# Editing a nanobody against a GntR-type protein

The target is an HTH GntR-type domain-containing protein from Actinomycetes.

Target sequence: MTTSLLAHLTVDPASDRPPFEQVRLRIVELIADGTLLTGERLPTVRALAAHLDLAPNTVAKTYRELEAAGVIETRGRSGSFVKAGRHDAQDAGFAAASTYVGTARELGLDDDTIVSMVQRALRAT

Starting nanobody: QVQLVESGGGLVQAGGSLRLSCGASGTRIRYFTMGWYRQASGKQRELVASIDSGGSTNYADSVKGRFTISRDNAKNTVYLQMNSLKPEDTAVYYCKAEKRIGIYSLRYWGQGTQVTVSS

In silico complex, binder last:
């Protein structure tokens, strides 16, 4: 869900804090308040750098520091994912929903059907 | 930008009650440990009460039985009900939010609200 981060992240060029620290802090804050959930995919380095108008190496530095701190994990070409989130019902629910969406897409269901299937399931239980 | 804003302080007679509120913006406090701290003139800031995300509370011995911390996650607000107030409760009361993510500790403080208890 890269849209959540992009919608919530800017850099203040007037700040005394370097851009990579601003990005690092904001990602940690979004994880802390539940906007970014455990297992959620981060944007690619290039996509985030383009959004923020920063050099890709600056964003890459941020991701390396977050990984070293145990906040995210990189899965090679699959990208980077939130690792250190809250261990609560919301994170578990998102994990279950992500599994369902993946399965439904493999079966060829479109987005509207994916949503209506959940609504039908709620009524049956 | 995360902000915590305290309210509800004021002047009250000994034996009276006040209810402090701490409203948060720029974040959702649901997953944070929230606390009330106080600082009397010339003294160190001290913990008064805390409440974790699961609702478990802790209190300073000096306020047990008189103060109650609570949270309303839907309103993004934490409260301190202060009963049986004493002159020694006079202080600036601060709201704190904290959460650990990996090795990082996020901590936010409000600007404080004055509570004055007259004898």
């Amino acid at each position: 869900m890269t849209t959540s981060l992009l919608a919530h992240l800017t850099v203040d060029p007037a700040s005394d804090r370097p851009p990579f620290e601003q990005v690092r802090l904001r990602i940690v804050e979004l994880i802390a308040d539940g906007t970014l959930l455990t297992g959620e995919r981060l944007p690619t380095v290039r996509a985030l750098a383009a959004h923020l108008d920063l050099a890709p190496n600056t964003v890459a530095k941020t991701y390396r520091e977050l990984e070293a701190a145990g906040v995210i994990e990189t899965r090679g070409r699959s990208g980077s994912f939130v690792k250190a989130g809250r261990h609560d019902a919301q994170d578990a629910g998102f994990a279950a929903a992500s599994t369902y969406v993946g399965t439904a897409r493999e079966l060829g269901l479109d987005d509207d059907t994916i949503v209506s299937m959940v609504q039908r399931a709620l009524r049956a239980t | 930008q995360v902000q915590l804003v305290e309210s509800g302080g004021g002047l009250v007679q000994a034996g009276g009650s006040l209810r402090l509120s701490c409203g948060a913006s720029g974040t959702r406090i649901r997953y944070f440990t929230m606390g009330w701290y106080r600082q009397a003139s010339g003294k160190q800031r001290e913990l008064v009460a805390s409440i974790d995300s699961g609702g478990s509370t802790n209190y300073a011995d000096s306020v047990k039985g008189r103060f109650t911390i609570s949270r309303d996650n839907a309103k993004n607000t934490v409260y301190l009900q202060m009963n049986s107030l004493k002159p020694e409760d006079t202080a600036v009361y601060y709201c704190k939010a904290e959460k650990r993510i990996g090795i990082y500790s996020l901590r936010y403080w409000g600007q404080g609200t004055q509570v004055t208890v007259s004898s």

The nanobody's CDR1 lies against target D33, G34 and R86–Q90, while CDR3 covers a helical surface including target V28, A32 and A69. Numbering is sequential along each chain, not antibody-specific. All structures and binding effects here are computed, not measured.

Each trial edits the current lead, initially the starting design. Edited residues are always the binder's.

## Trial 1: G26->P and Y31->F

G26 grazes target D33. Y31 touches target D33, G34, R86 and D88 and hydrogen-bonds to Q90. Which way, if any, does binding move?

Prediction: It stays about level.

P26 makes no steady contact. F31, lacking the hydroxyl, only packs against target G34 and Q90. Binder T27 gains contact with target D33 as binder R28 loses its bond there, suggesting an adaptable CDR1.

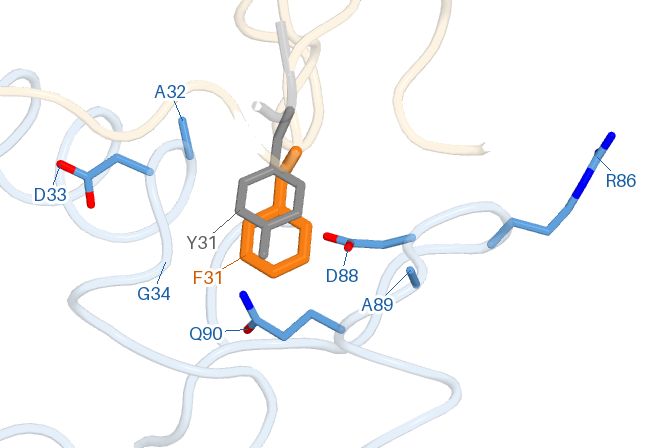
Y31->F near target G34 and Q90, with old side chains gray, new ones orange and target residues blue. Here and below, any dashes link polar atoms that lie close in one sampled model; a bond that most other predictions lack is treated as absent in the text.

## Trial 2: I101->V and I103->M

I101 sits against target V28, I31, A32 and V71. I103 touches target A69, with a backbone-to-backbone hydrogen bond. How does the variant fare?

Prediction: It fares better and becomes the current lead.

Both residues keep the same partners, so the contacts do not explain the gain.

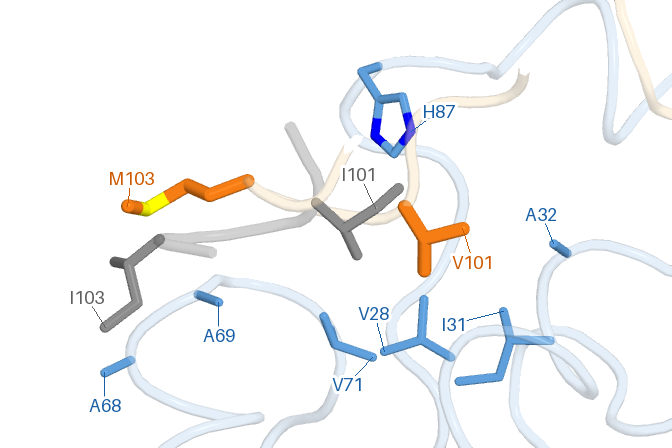
I101->V and I103->M with target V28, I31, A32, A69 and V71.

## Trial 3: R28->K and F32->L

R28 hydrogen-bonds to the target D33 backbone, and F32 rests on target A32 and D33. How does recognition change?

Prediction: It worsens sharply.

Neither replacement holds a contact, the nanobody shifts, and binder Y108 loses its bond to target E29. The old pair may help position CDR1.

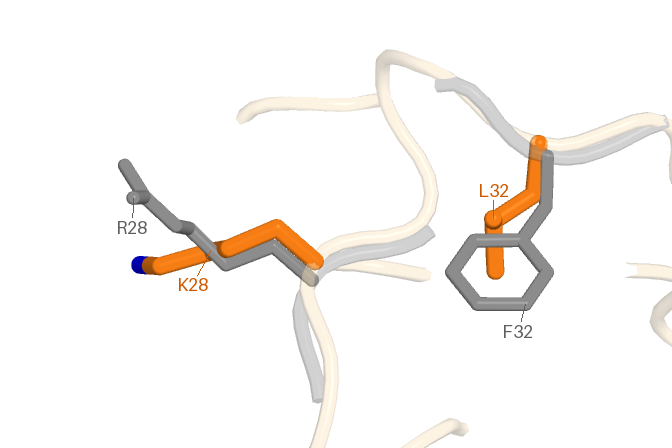
R28->K and F32->L, with the old binder overlaid on the new pose.

## Trial 4: R30->G and G102->H

R30 has no steady contact, while G102 brushes target A69, G70 and V71. Is this a better or worse binder?

Prediction: A worse binder.

G30 stays free. H102 bonds to the target G70 backbone and touches V71 and G85, but binder V101 leaves target V71 and binder M103 loses its backbone bond. Added bulk probably displaces the loop tip.

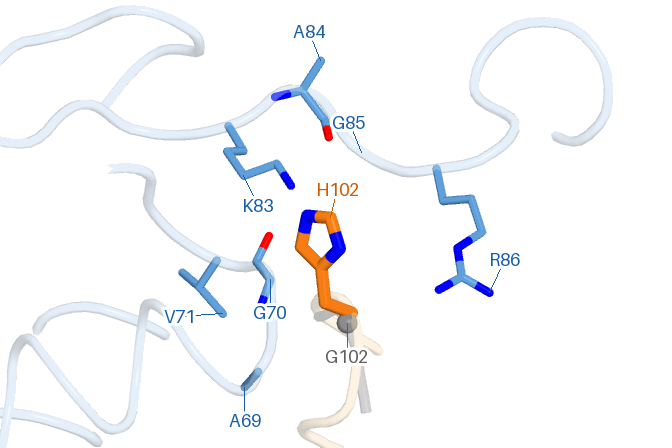
G102->H near target G70, V71 and G85, with the old binder overlaid on the new pose.

## Trial 5: R30->Y and Y31->F

R30 lacks a steady partner, and Y31 now touches only target D33 and G34. Where does binding go?

Prediction: It stays about where it is.

Y30 finds no partner and F31 keeps both contacts, so the hydroxyl seems dispensable in this lead.

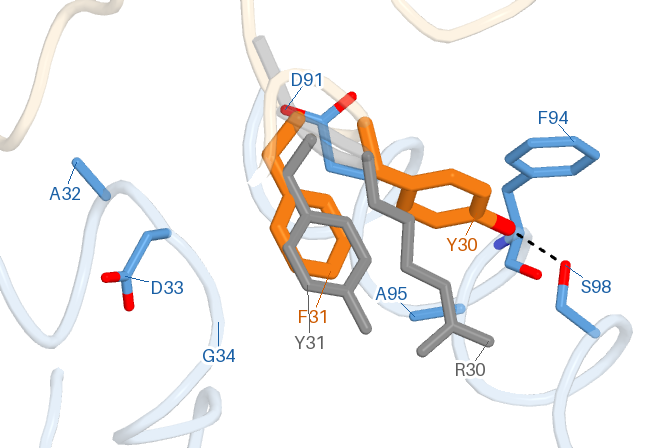
R30->Y and Y31->F near target D33 and G34.

## Trial 6: L106->M and Y108->N

L106 lies against target V28 and E29, and Y108 hydrogen-bonds to E29. How does this variant compare?

Prediction: It fares worse.

M106 preserves the packing, but N108 loses contact. Asparagine is probably too short to reach the target's carboxylate.

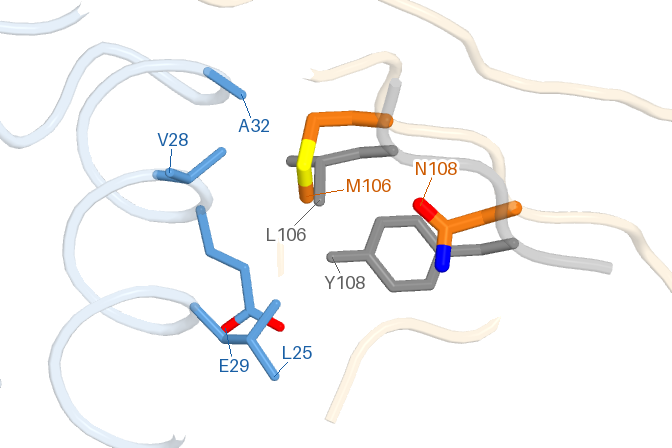
L106->M and Y108->N with target V28 and E29.

## Trial 7: Y31->F and G102->M

Y31 contacts target D33 and G34, and G102 skims target A69–V71. What happens to recognition?

Prediction: It worsens.

F31 adds target H87, and M102 reaches target G70, V71 and R86. However, binder V101 loses target I31 and V71, and binder M103's backbone bond breaks. Since F31 was tolerated earlier, crowding at 102 is the likelier cause.

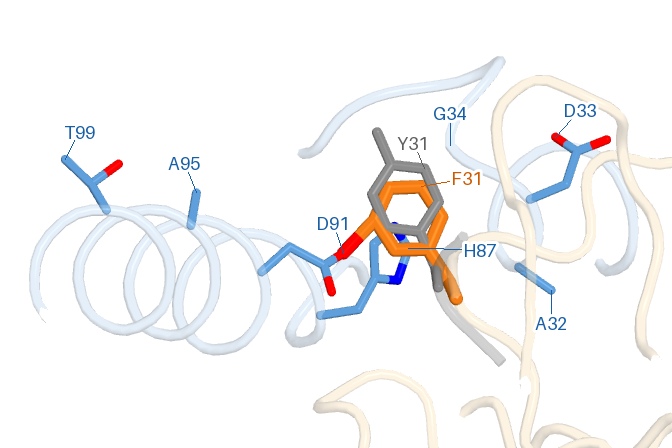
Y31->F near target D33, G34 and H87.

## Trial 8: F32->Y and Y104->M

F32 touches target A32 and D33, while Y104 spans target R24, V28, A69 and V71. Does the binder become better or worse?

Prediction: Neither; it stays comparable.

Y32 retains target A32, and M104 keeps the tyrosine's partners. A long, flexible chain can apparently replace that ring.

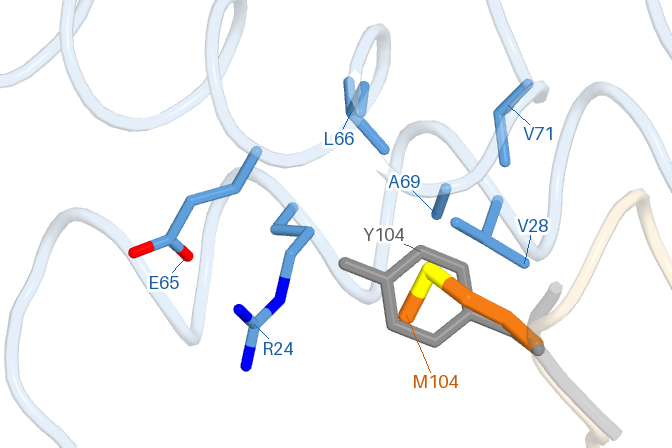
Y104->M with target R24, V28, A69 and V71.

## Trial 9: Y104->E and L106->V

Y104 covers target R24, V28, A69 and V71, and L106 meets target V28 and E29. In what direction does binding move?

Prediction: It holds roughly steady.

E104 gives up target V71 but forms a salt bridge with R24, which may compensate. V106 keeps its partners and adds target A32.

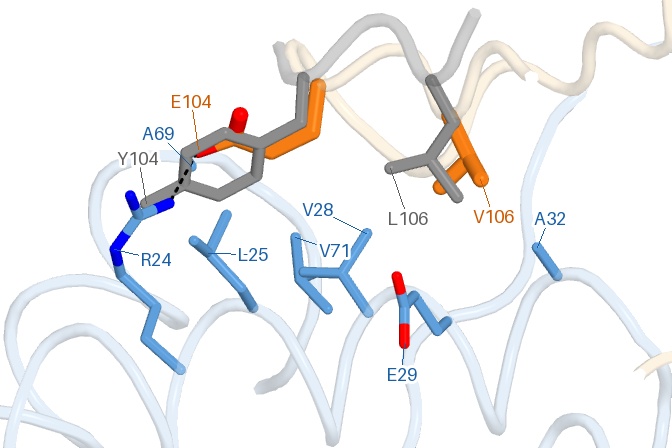
Y104->E and L106->V with target R24, V28, E29 and A32.

## Trial 10: R28->E and Y31->L

R28 bonds to the target D33 backbone, and Y31 lies against target D33 and G34. How does the variant fare?

Prediction: About equally.

E28 only grazes target D33, while L31 still packs there. Even charge reversal is tolerated, suggesting that F32->L mattered more in trial 3.

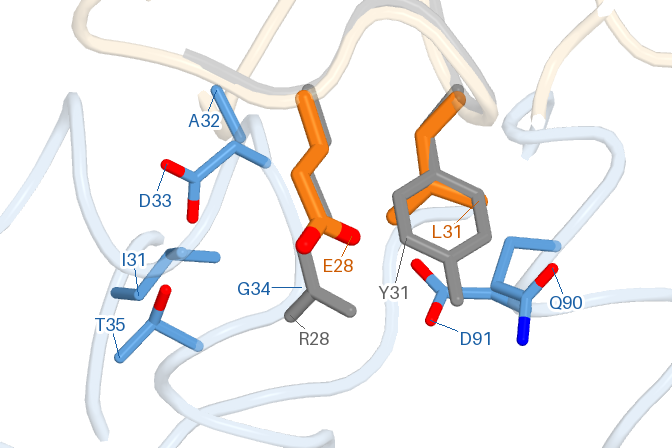
R28->E and Y31->L near target D33 and G34.

## Trial 11: K99->T and M103->A

K99 touches target A32, and M103 contacts target A69 through packing and a backbone bond. How is recognition altered?

Prediction: It improves, making this the current lead.

A103 keeps both interactions. T99 and the backbone of binder R100 hydrogen-bond to target R86, while binder Y31 touches R86 and bonds to target D88. Replacing positive lysine may let the arginine approach, though neither edit is tested alone.

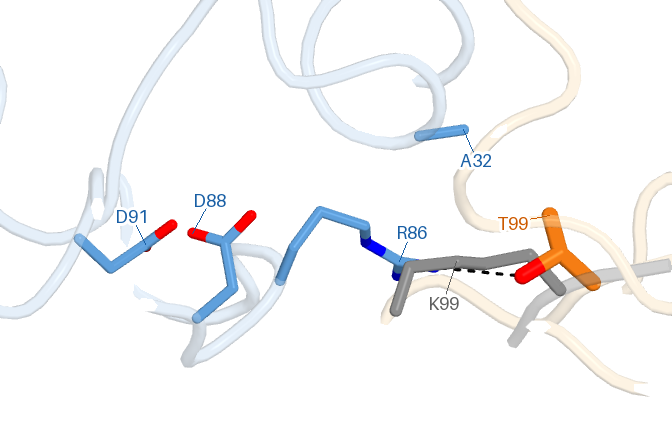
K99->T with target A32, R86 and D88.

## Trial 12: V101->T and G102->S

V101 nestles among target V28, I31, A32 and V71, and G102 brushes target A69–V71 and A84. Is the result a better or worse binder?

Prediction: A far worse binder.

Both positions lose contact, and the backbone bonds to target A69 and R86 disappear. A hydroxyl probably suits the nonpolar patch poorly, and losing glycine may add strain.

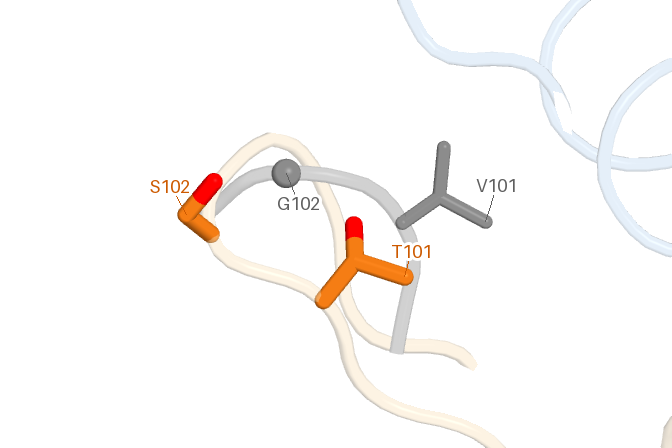
V101->T and G102->S, with the old binder overlaid on the new pose.

## Trial 13: R28->H and Y108->I

R28 now touches target D33 and bonds to its backbone and to T35. Y108 bonds to target E29. Which way does binding move?

Prediction: Downward.

H28 keeps only the packing, I108 makes no steady contact, and binder L106 leaves target V28. As in trial 6, losing the tyrosine's bond is a plausible cause.

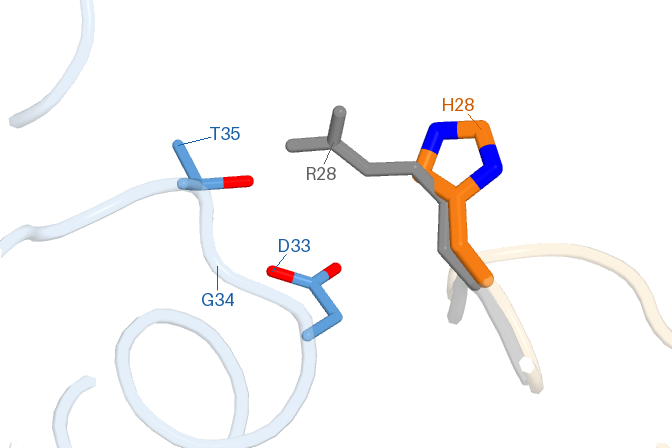
R28->H beside target D33, G34 and T35.

## Trial 14: Y104->F and L106->W

Y104 lies across target R24, V28, A69 and V71, and L106 touches target V28 and E29. How does this pair fare?

Prediction: Much worse.

F104 keeps its partners, and W106 adds target L25 and A32. The contacts do not explain the drop, although tryptophan may be too bulky.

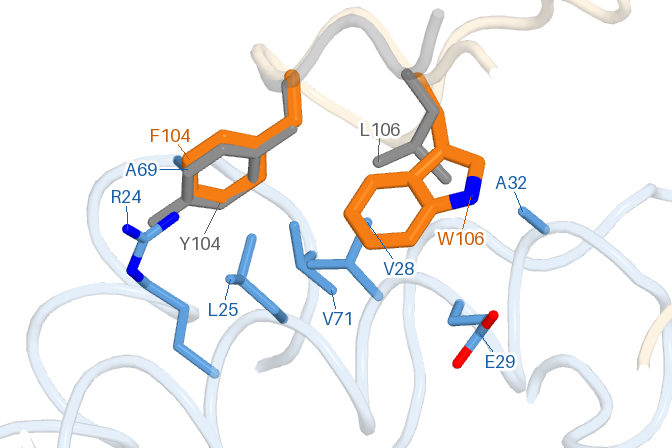
Y104->F and L106->W with target R24, L25, V28, E29 and A32.

## Trial 15: T99->Q and G102->A

T99 bonds to target R86, while G102 skims target A69–V71 and A84. How does recognition respond?

Prediction: It worsens.

Q99 bonds to the target A32 backbone instead, and A102 presses on target G70 and V71. Binder R100 loses its bond to target R86, and binder V101 leaves target V71. Even a methyl at 102 may crowd the loop.

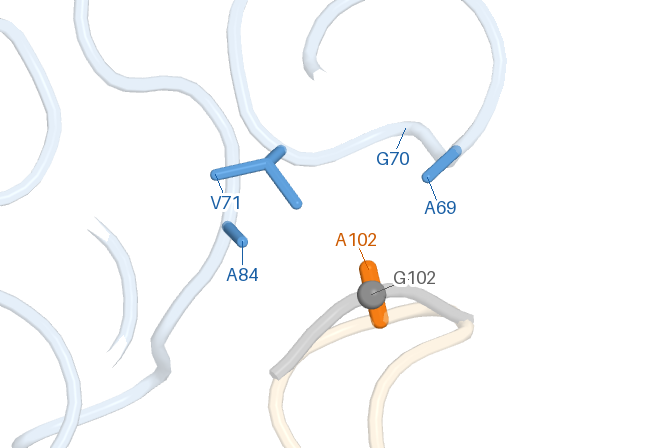
G102->A with target A69, G70, V71 and A84.

## Trial 16: Y31->Q and Y104->L

Y31 touches target D33, G34, R86 and D88, bonding to D88. Y104 covers target R24, V28, A69 and V71. Does this make a better or worse binder?

Prediction: A much worse binder.

Q31 keeps only target R86, bonding to its backbone, and L104 loses target R24 and V28. Reduced coverage in both loops probably explains the decline.

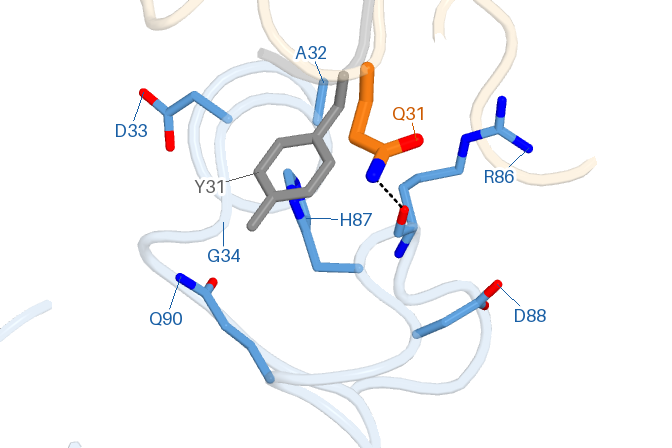
Y31->Q near target D33, G34, R86 and D88.

## What this target wants

The best design comes from trial 11 and carries K99->T, I101->V and I103->A. It is predicted to bind far better than the start, with moderate confidence in the modelled interface.

Final sequence: QVQLVESGGGLVQAGGSLRLSCGASGTRIRYFTMGWYRQASGKQRELVASIDSGGSTNYADSVKGRFTISRDNAKNTVYLQMNSLKPEDTAVYYCKAETRVGAYSLRYWGQGTQVTVSS

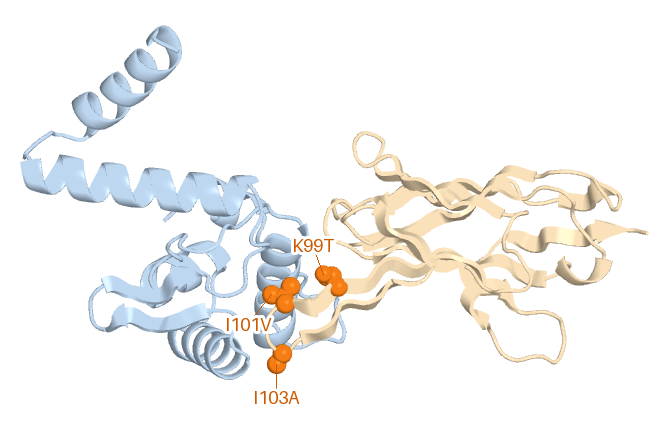
The final complex, with the target pale blue, the binder pale orange and changed side chains as orange spheres.

Because edits come in pairs, preferences at single positions are inferences. The predictions favor a compact CDR3 tip: nonpolar valine at 101 against target V28, I31, A32 and V71, glycine at 102, and a backbone bond from 103 to target A69, for which alanine suffices.

Around that tip, they favor small, polar threonine at 99 for target R86 and tyrosine at 108 for target E29. Position 104 appears to need reach toward target R24 and V28, and 106 a modest hydrophobic side chain. In CDR1, they favor an aromatic at 32 against target A32 and tyrosine at 31 near target D88, while 28 and 30 seem more tolerant.

The predictions argue against any tested replacement of G102 or Y108, a polar residue at 101 and tryptophan at 106. Extra contacts do not appear to help when they dislodge the loop tip.